The target is the major allergen Dau c 1.

Target sequence: MGAQSHSLEITSSVSAEKIFSGIVLDVDTVIPKAAPGAYKSVEVKGDGGAGTVRIITLPEGSPITSMTVRTDAVNKEALTYDSTVIDGDILLGFIESIETHLVVVPTADGGSITKTTAIFHTKGDAVVPEENIKFADAQNTALFKAIEAYLIAN

Starting minibinder sequence: FFDFGHLFMDPELVRLAAERSPAALRRAEAKRDFYRRFYRENGMDDPDGREAVRIIERIIERLKS

This is the structural model for those sequences.
Amino acid sequence: MGAQSHSLEITSSVSAEKIFSGIVLDVDTVIPKAAPGAYKSVEVKGDGGAGTVRIITLPEGSPITSMTVRTDAVNKEALTYDSTVIDGDILLGFIESIETHLVVVPTADGGSITKTTAIFHTKGDAVVPEENIKFADAQNTALFKAIEAYLIAN
Amino acid sequence: FFDFGHLFMDPELVRLAAERSPAALRRAEAKRDFYRRFYRENGMDDPDGREAVRIIERIIERLKS
């Protein structure tokens, strides 16, 4: 019953509202266009607000097969999004859940900073190693940049 | 991007970094090749996707030393 926290910030020239729309409000249509091979399929149960469940299947060859993500809160005014991974082999047998808190903050130059915090609720004393976290940061930033490029072009 | 954790969860990278065997080296090399291809095919072959690959390459170098 442990908790491990990790944060990532990504700077963008794209406005905070456009980023938030792309990665949160319109994510189900944006990701298939911006990074068409990132997910094999996404089943959405709900209207996109709190309580929405997404069952995500990853492409063949991926180290994990699936994850189930519940939306806990969406706040369009604050540009905040909270979610929890509640099931799937992404939990690796030693993670009970992964709680994510996201906010997109405007910057003075018209761009934005996307700030995410993940909280890994682990069984016992299990810890996600730093190298895996650094790998995840790089990979998630690359996916963000693919989405950003799509938003700039559209 | 609503969950930064779902693409990083490659638990074998943990074991590969700690494991000191020829099988670990071969598996790390296979992962490097997989992620290079995956990033290229998904428009993620930019400096950040290349950094993800570099992290695996550092594991490979440690396994060789």

All structures and effects on binding described here are computed predictions, not measurements.

The first mutant changes asparagine 42 to tyrosine in helix 2 of the binder, and its predicted affinity is lower than that of the starting design, which remains the incumbent. Asn42 hydrogen bonds to the backbone of target Gly37 and Ala38 and rests against Gly37. The mutant cannot be placed reliably on the target, but a bulky ring is probably a poor replacement for a small amide so close to the target backbone.

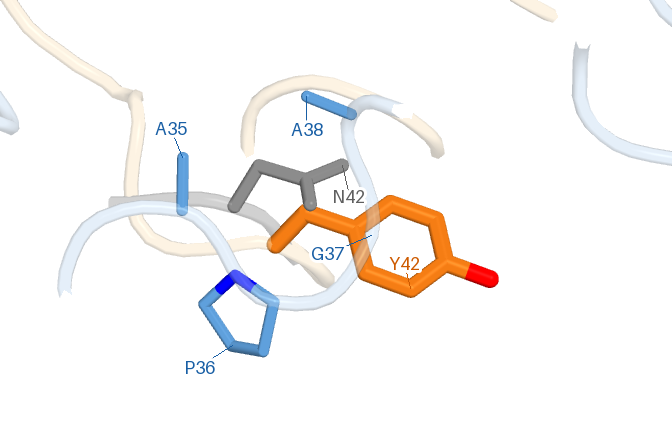
Asparagine 42 to tyrosine, with the old side chain in gray, the new one in orange and target Ala35, Pro36, Gly37 and Ala38 in blue. Throughout, dashed lines are the polar contacts of just the one model drawn; the description keeps to bonds found in a majority of the models.

Changing asparagine 42 to arginine is also predicted to be deleterious. The resulting binding mode is uncertain. Arginine can donate hydrogen bonds, but it may be too long to present them to the backbone of target Gly37 and Ala38 as asparagine does.

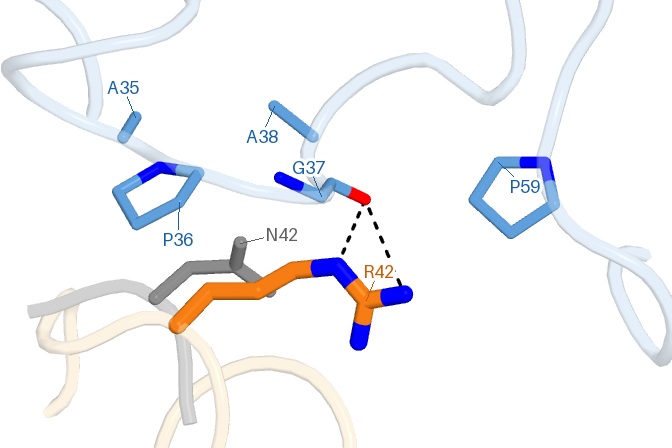
Asparagine 42 to arginine, beside target Gly37, Ala38 and Pro59.

With methionine 9 to glutamate, in the binder's N-terminal loop, computed binding goes down. Met9 only grazes target Pro63, Ile64, Ile90 and Leu92, and the mutant has no dependable bound structure. Those neighbours are all nonpolar, so the likely cost is stripping water from a carboxylate that finds no partner.

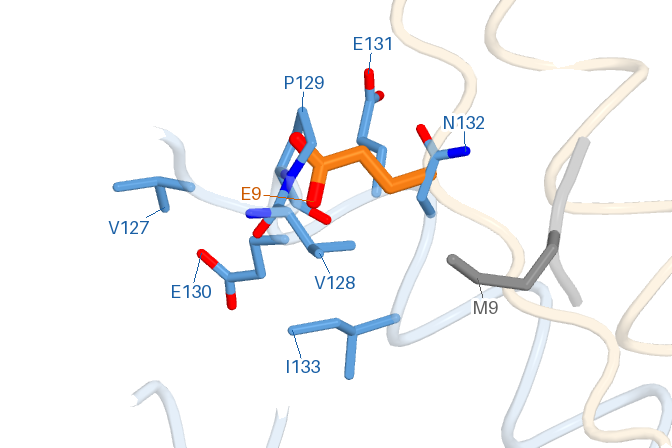
Methionine 9 to glutamate, overlaid on the earlier design's pose near target Val128, Pro129, Glu131 and Asn132.

The substitution of arginine 62 to tyrosine, in helix 3, underperforms in silico. Arg62 forms a salt bridge with target Glu131. Although the mutant's placement is unresolved, a neutral phenol cannot supply that charge pairing, which plausibly explains the loss.

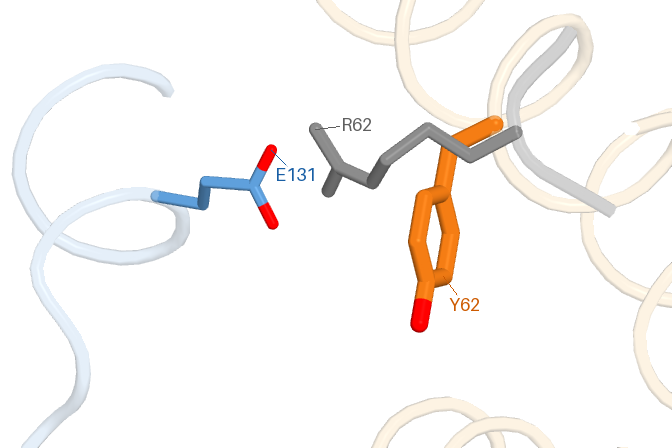
Arginine 62 to tyrosine, overlaid on the earlier design's pose beside target Glu131.

When binder tyrosine 39 is changed to lysine in helix 2, the modelled interaction gets weaker. The tyrosine both lies against target Gln139 and hydrogen bonds to it. No trustworthy contacts emerge for lysine, whose flexible, charged chain presumably cannot stand in for a flat ring with a fixed hydroxyl.

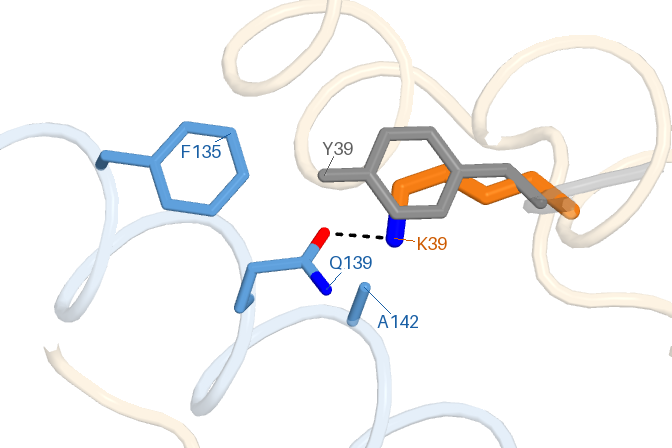
Tyrosine 39 to lysine, with target Phe135, Gln139 and Ala142.

Predicted affinity is lower for phenylalanine 34 to glutamine, also in helix 2. Phe34 covers Gly61 and Ser62 in a target loop, where minimal side chains leave the backbone accessible to a ring. The mutant's pose is uncertain, but a polar amide would be expected to offer less packing surface.

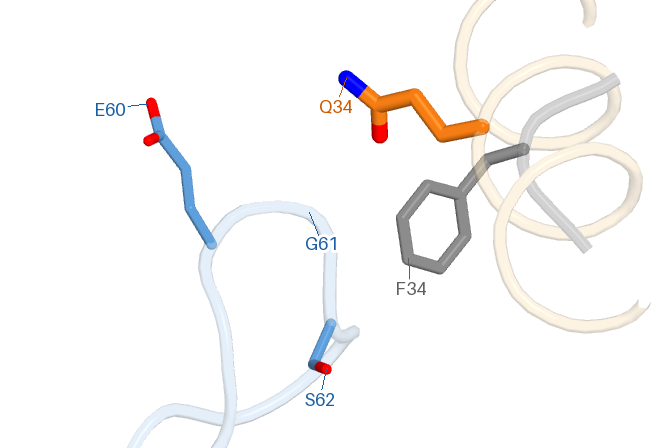
Phenylalanine 34 to glutamine, with target Glu60, Gly61 and Ser62.

Phenylalanine 34 to isoleucine likewise underperforms in silico, leaving the starting design as the incumbent. This complex is also poorly defined. Since isoleucine is nonpolar, the result suggests that target Gly61 and Ser62 favor the reach and flat shape of the ring over hydrophobicity alone.

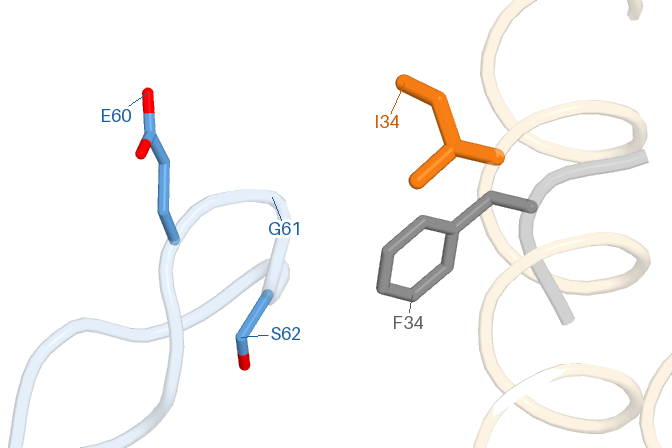
Phenylalanine 34 to isoleucine, with target Glu60, Gly61 and Ser62.

In the N-terminal loop, phenylalanine 8 to glycine is predicted to be beneficial, and this mutant becomes the incumbent. Phe8 sits against target Phe120 and Val128, whereas Gly8 only brushes Asn132, Phe135, Ala136, Gln139 and Asn140 along the target's C-terminal helix. Binder Met44 also gains contact with target Gln139. The light contacts of glycine hardly explain the gain; removing the ring may relieve crowding or let the loop adopt a better-fitting conformation.

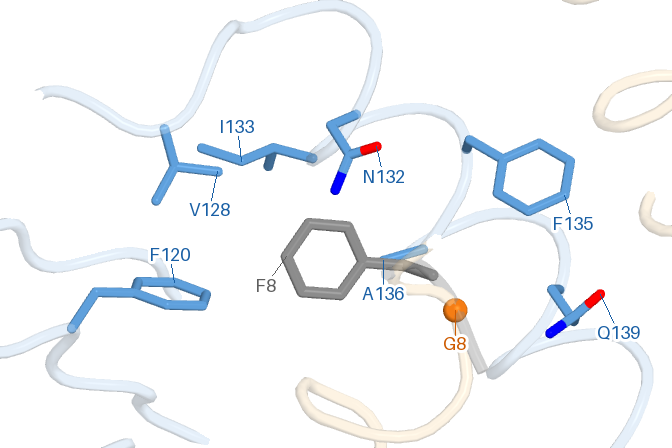
Phenylalanine 8 to glycine, with target Phe120, Val128, Asn132, Phe135 and Gln139.

On the Gly8 background, aspartate 48 to glutamate in helix 3 makes the modelled interaction weaker. Both side chains touch target Thr141 and Ala142, but only aspartate forms a salt bridge with Lys145. Binder Met44 loses target Gln139, while binder His6 and Asp46 pick up target Tyr39 and Ala142, respectively. With the charge unchanged, the extra methylene probably misplaces the carboxylate and disturbs nearby packing.

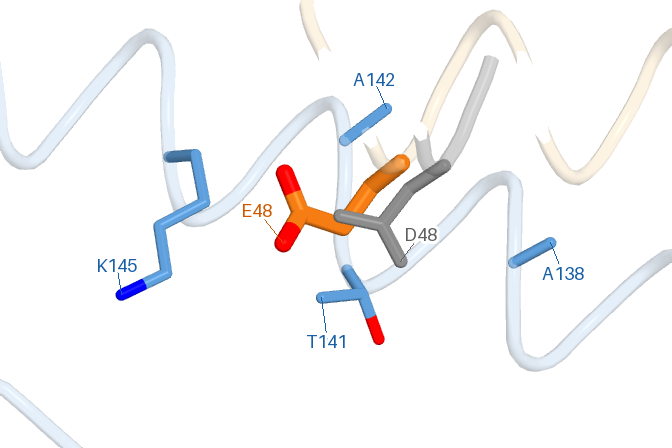
Aspartate 48 to glutamate, with target Thr141, Ala142 and Lys145.

Computed binding goes down with aspartate 3 to glutamine, in the N-terminal loop. The side chain moves from target Thr100 to Met67. The backbones of binder Gly5 and Asp10 gain hydrogen bonds to target Asn140 and Asn132, respectively, but target Gln139 loses its bond to the binder's Leu7 backbone and its contact with Met44. The longer side chain seems to rearrange the loop at a net cost.

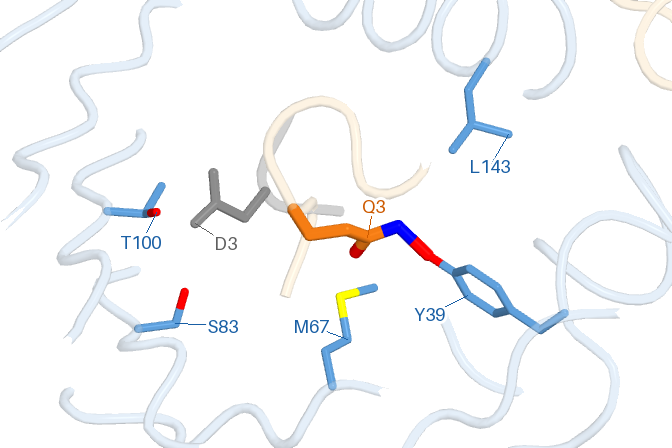
Aspartate 3 to glutamine, with target Met67, Ser83 and Thr100.

For binder tyrosine 39 to threonine, predicted affinity is far lower than the incumbent's. No reliable complex is obtained. Threonine keeps a hydroxyl but is probably too short to reproduce either the hydrogen bond or the packing with target Gln139. Together with the lysine mutant, this points to a need for tyrosine's shape and reach.

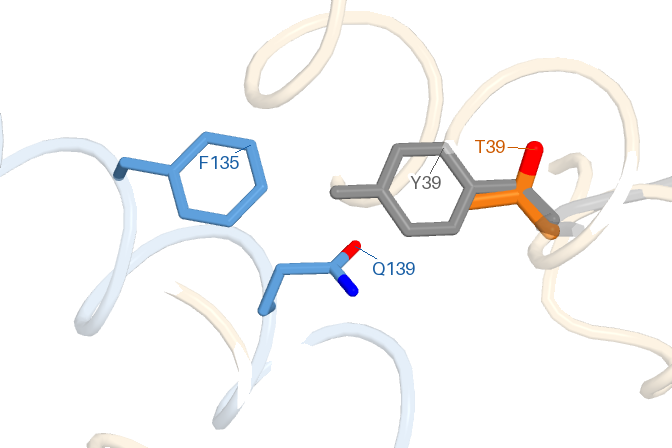
Tyrosine 39 to threonine, with target Phe135 and Gln139.

Asparagine 42 to aspartate is predicted to be strongly deleterious. The bound arrangement is unclear, but aspartate nearly matches asparagine in size while adding a charge and lacking the amide's hydrogen bond donor. Taken with tyrosine and arginine, it suggests that the backbone of target Gly37 and Ala38 calls for a compact, neutral donor.

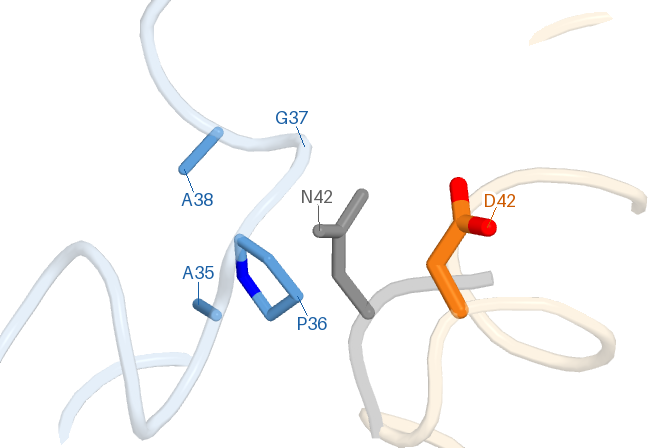
Asparagine 42 to aspartate, overlaid on the earlier design's pose beside target Ala35, Pro36, Gly37 and Ala38.

In helix 1, valine 14 to leucine underperforms the incumbent in silico. Either residue meets target Pro129 and Asn132, and the mutant adds a hydrogen bond from the binder's Asp10 backbone to target Asn132. These contacts do not explain the decline.

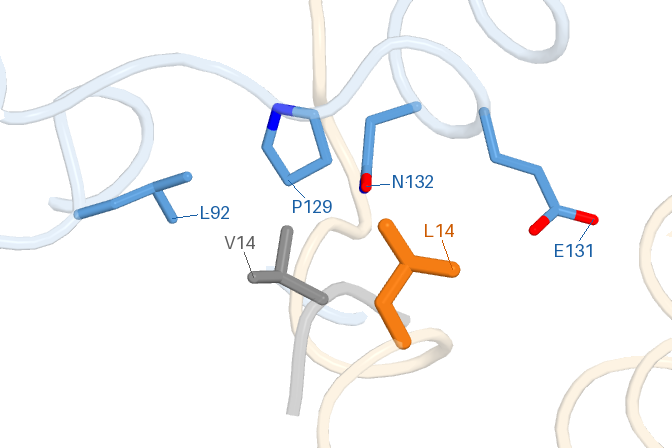
Valine 14 to leucine, with target Leu92, Pro129, Glu131 and Asn132.

With arginine 58 to serine in helix 3, computed binding goes up, and Ser58 joins Gly8 in the incumbent. Arg58 has no persistent partner on the target, whereas serine hydrogen bonds to Glu131. Binder Ile55 also gains target Glu131 and binder Leu7 reaches target Phe120, although the Leu7 backbone bond and Met44 contact with target Gln139 disappear. A short polar residue may let helix 3 settle more closely against the target helix.

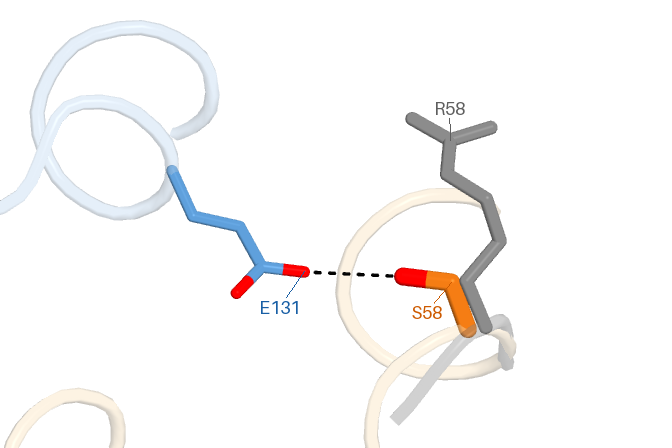
Arginine 58 to serine, beside target Glu131.

Aspartate 3 to serine is predicted to be neutral and is not retained. In this incumbent Asp3 makes no consistent target contact, and serine only skims target Val85 and Asn140. The charge appears dispensable here, so the earlier glutamine penalty may reflect length, although the two mutants have different backgrounds.

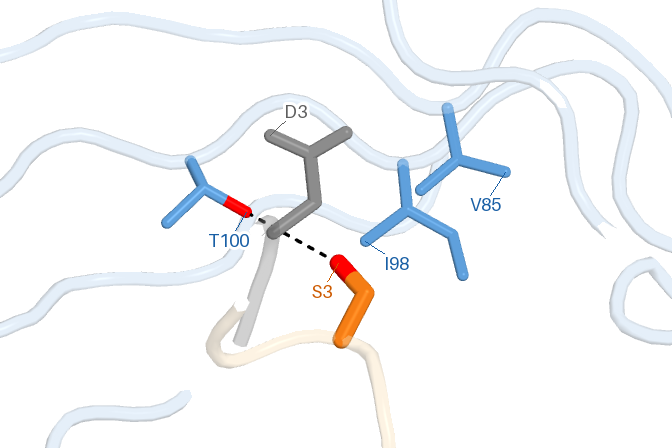
Aspartate 3 to serine, with the old binder overlaid on the new pose near target Val85, Ile98 and Thr100.

The modelled interaction gets weaker with leucine 7 to valine, in the N-terminal loop. Leu7 nestles among target His6, Ala118, Phe120 and Ala136, and its backbone hydrogen bonds to target Asn140. Valine makes only glancing contact with target Tyr39, Gln139, Asn140 and Leu143. Elsewhere, binder Ile59 loses target Glu131, and the Asp10 backbone gains a bond to target Asn132. The shorter, beta-branched residue probably cannot fill the space that leucine occupies.

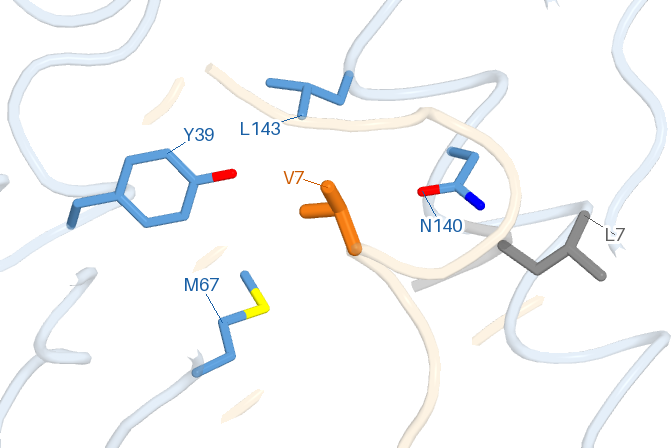
Leucine 7 to valine, with the old binder overlaid on the new pose near target Tyr39, Met67, Asn140 and Leu143.

Methionine 9 to phenylalanine leaves predicted affinity about the same, so the incumbent keeps methionine. Met9 now lies against target Phe120, Val128 and Asn132; the ring retains Asn132 and exchanges the others for Leu92. Set beside the glutamate mutant, this suggests that nonpolar character matters more than exact shape at this position.

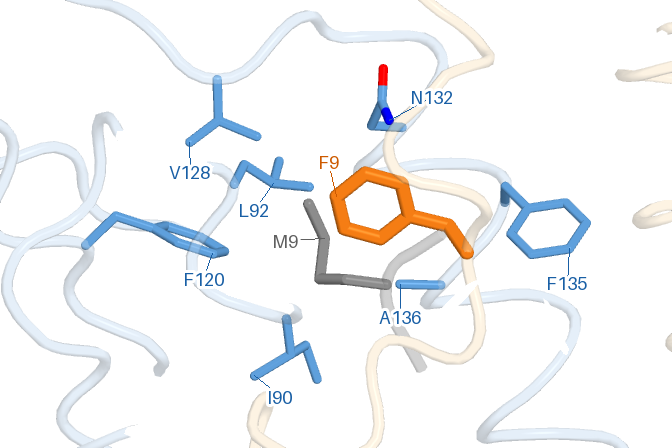
Methionine 9 to phenylalanine, with target Leu92, Phe120, Val128 and Asn132.

Aspartate 46 to asparagine, in the loop between helices 2 and 3, outperforms the incumbent in silico and is kept. Asp46 scarcely reaches target Ala142 and Lys145, whereas asparagine rests on Ala142 and hydrogen bonds to its backbone. The amide can donate to a carbonyl as a carboxylate cannot, which plausibly accounts for the gain. Other contacts shift too: binder Asp3 bonds to target Ser83, and binder Leu7 trades target Phe120 for Tyr39 while recovering its backbone bond to Gln139. Binder Asp48 loses its salt bridge with target Lys145, and binder Ile55 its contact with target Glu131.

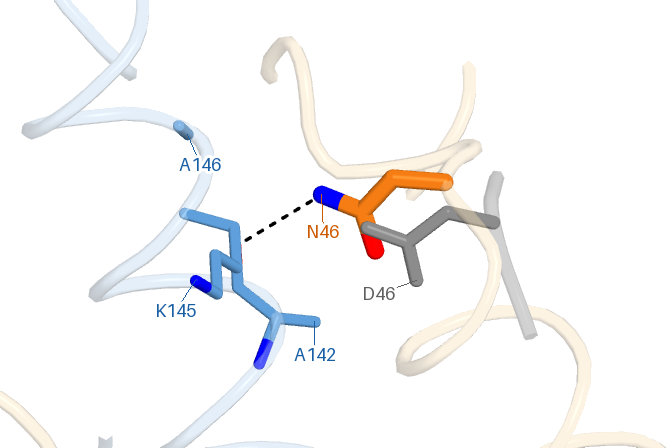
Aspartate 46 to asparagine, with target Ala142, Lys145 and Ala146.

The best design of the series combines phenylalanine 8 to glycine, arginine 58 to serine and aspartate 46 to asparagine. Its predicted affinity is far higher than that of the starting design, and its interface is modelled with confidence.

Final sequence: FFDFGHLGMDPELVRLAAERSPAALRRAEAKRDFYRRFYRENGMDNPDGREAVRIIESIIERLKS

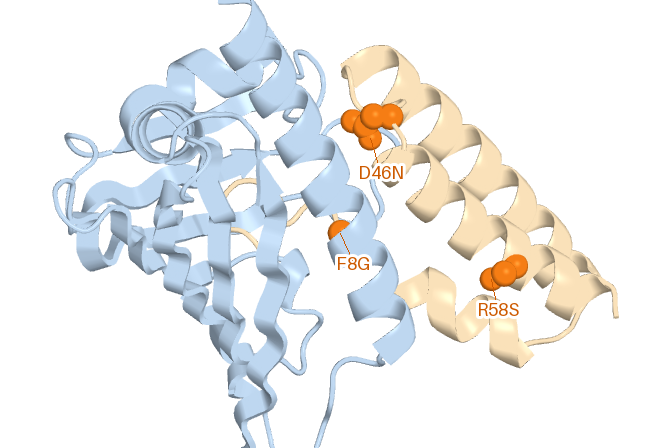
The final complex, with the target in pale blue, the binder in pale orange and the side chains that differ from the start as orange spheres.

The predictions favor a binder that covers the target's C-terminal helix with nonpolar side chains and secures them with closely fitted polar contacts. Binder Leu13, Tyr35, Ala52, Ile55 and Ile56 surround target Phe135, and binder Met44 covers target Ala142 and Leu143, although these positions are not varied. The largest predicted losses come at binder positions 39 and 42, which favor tyrosine against target Gln139 and asparagine against the backbone of target Gly37 and Ala38. Position 34 prefers an aromatic ring over target Gly61 and Ser62, and position 46 a neutral amide at target Ala142. Target Glu131 is best served by serine at binder position 58 and arginine at 62. In the binder's N-terminal loop, the preferred pattern is a short polar residue at 3, leucine at 7, glycine at 8 and a sizeable nonpolar residue at 9.

The same predictions argue against a carboxylate at binder position 9, 42 or 46, bulky replacements at 42, and removal of the ring at 34 or 39. They also disfavor lengthening Val14 or Asp48 and shortening Leu7, conservative as those substitutions look. Individual contacts are an incomplete guide, since computed binding goes up despite the loss of the binder's Phe8 packing and, later, its Asp48 salt bridge.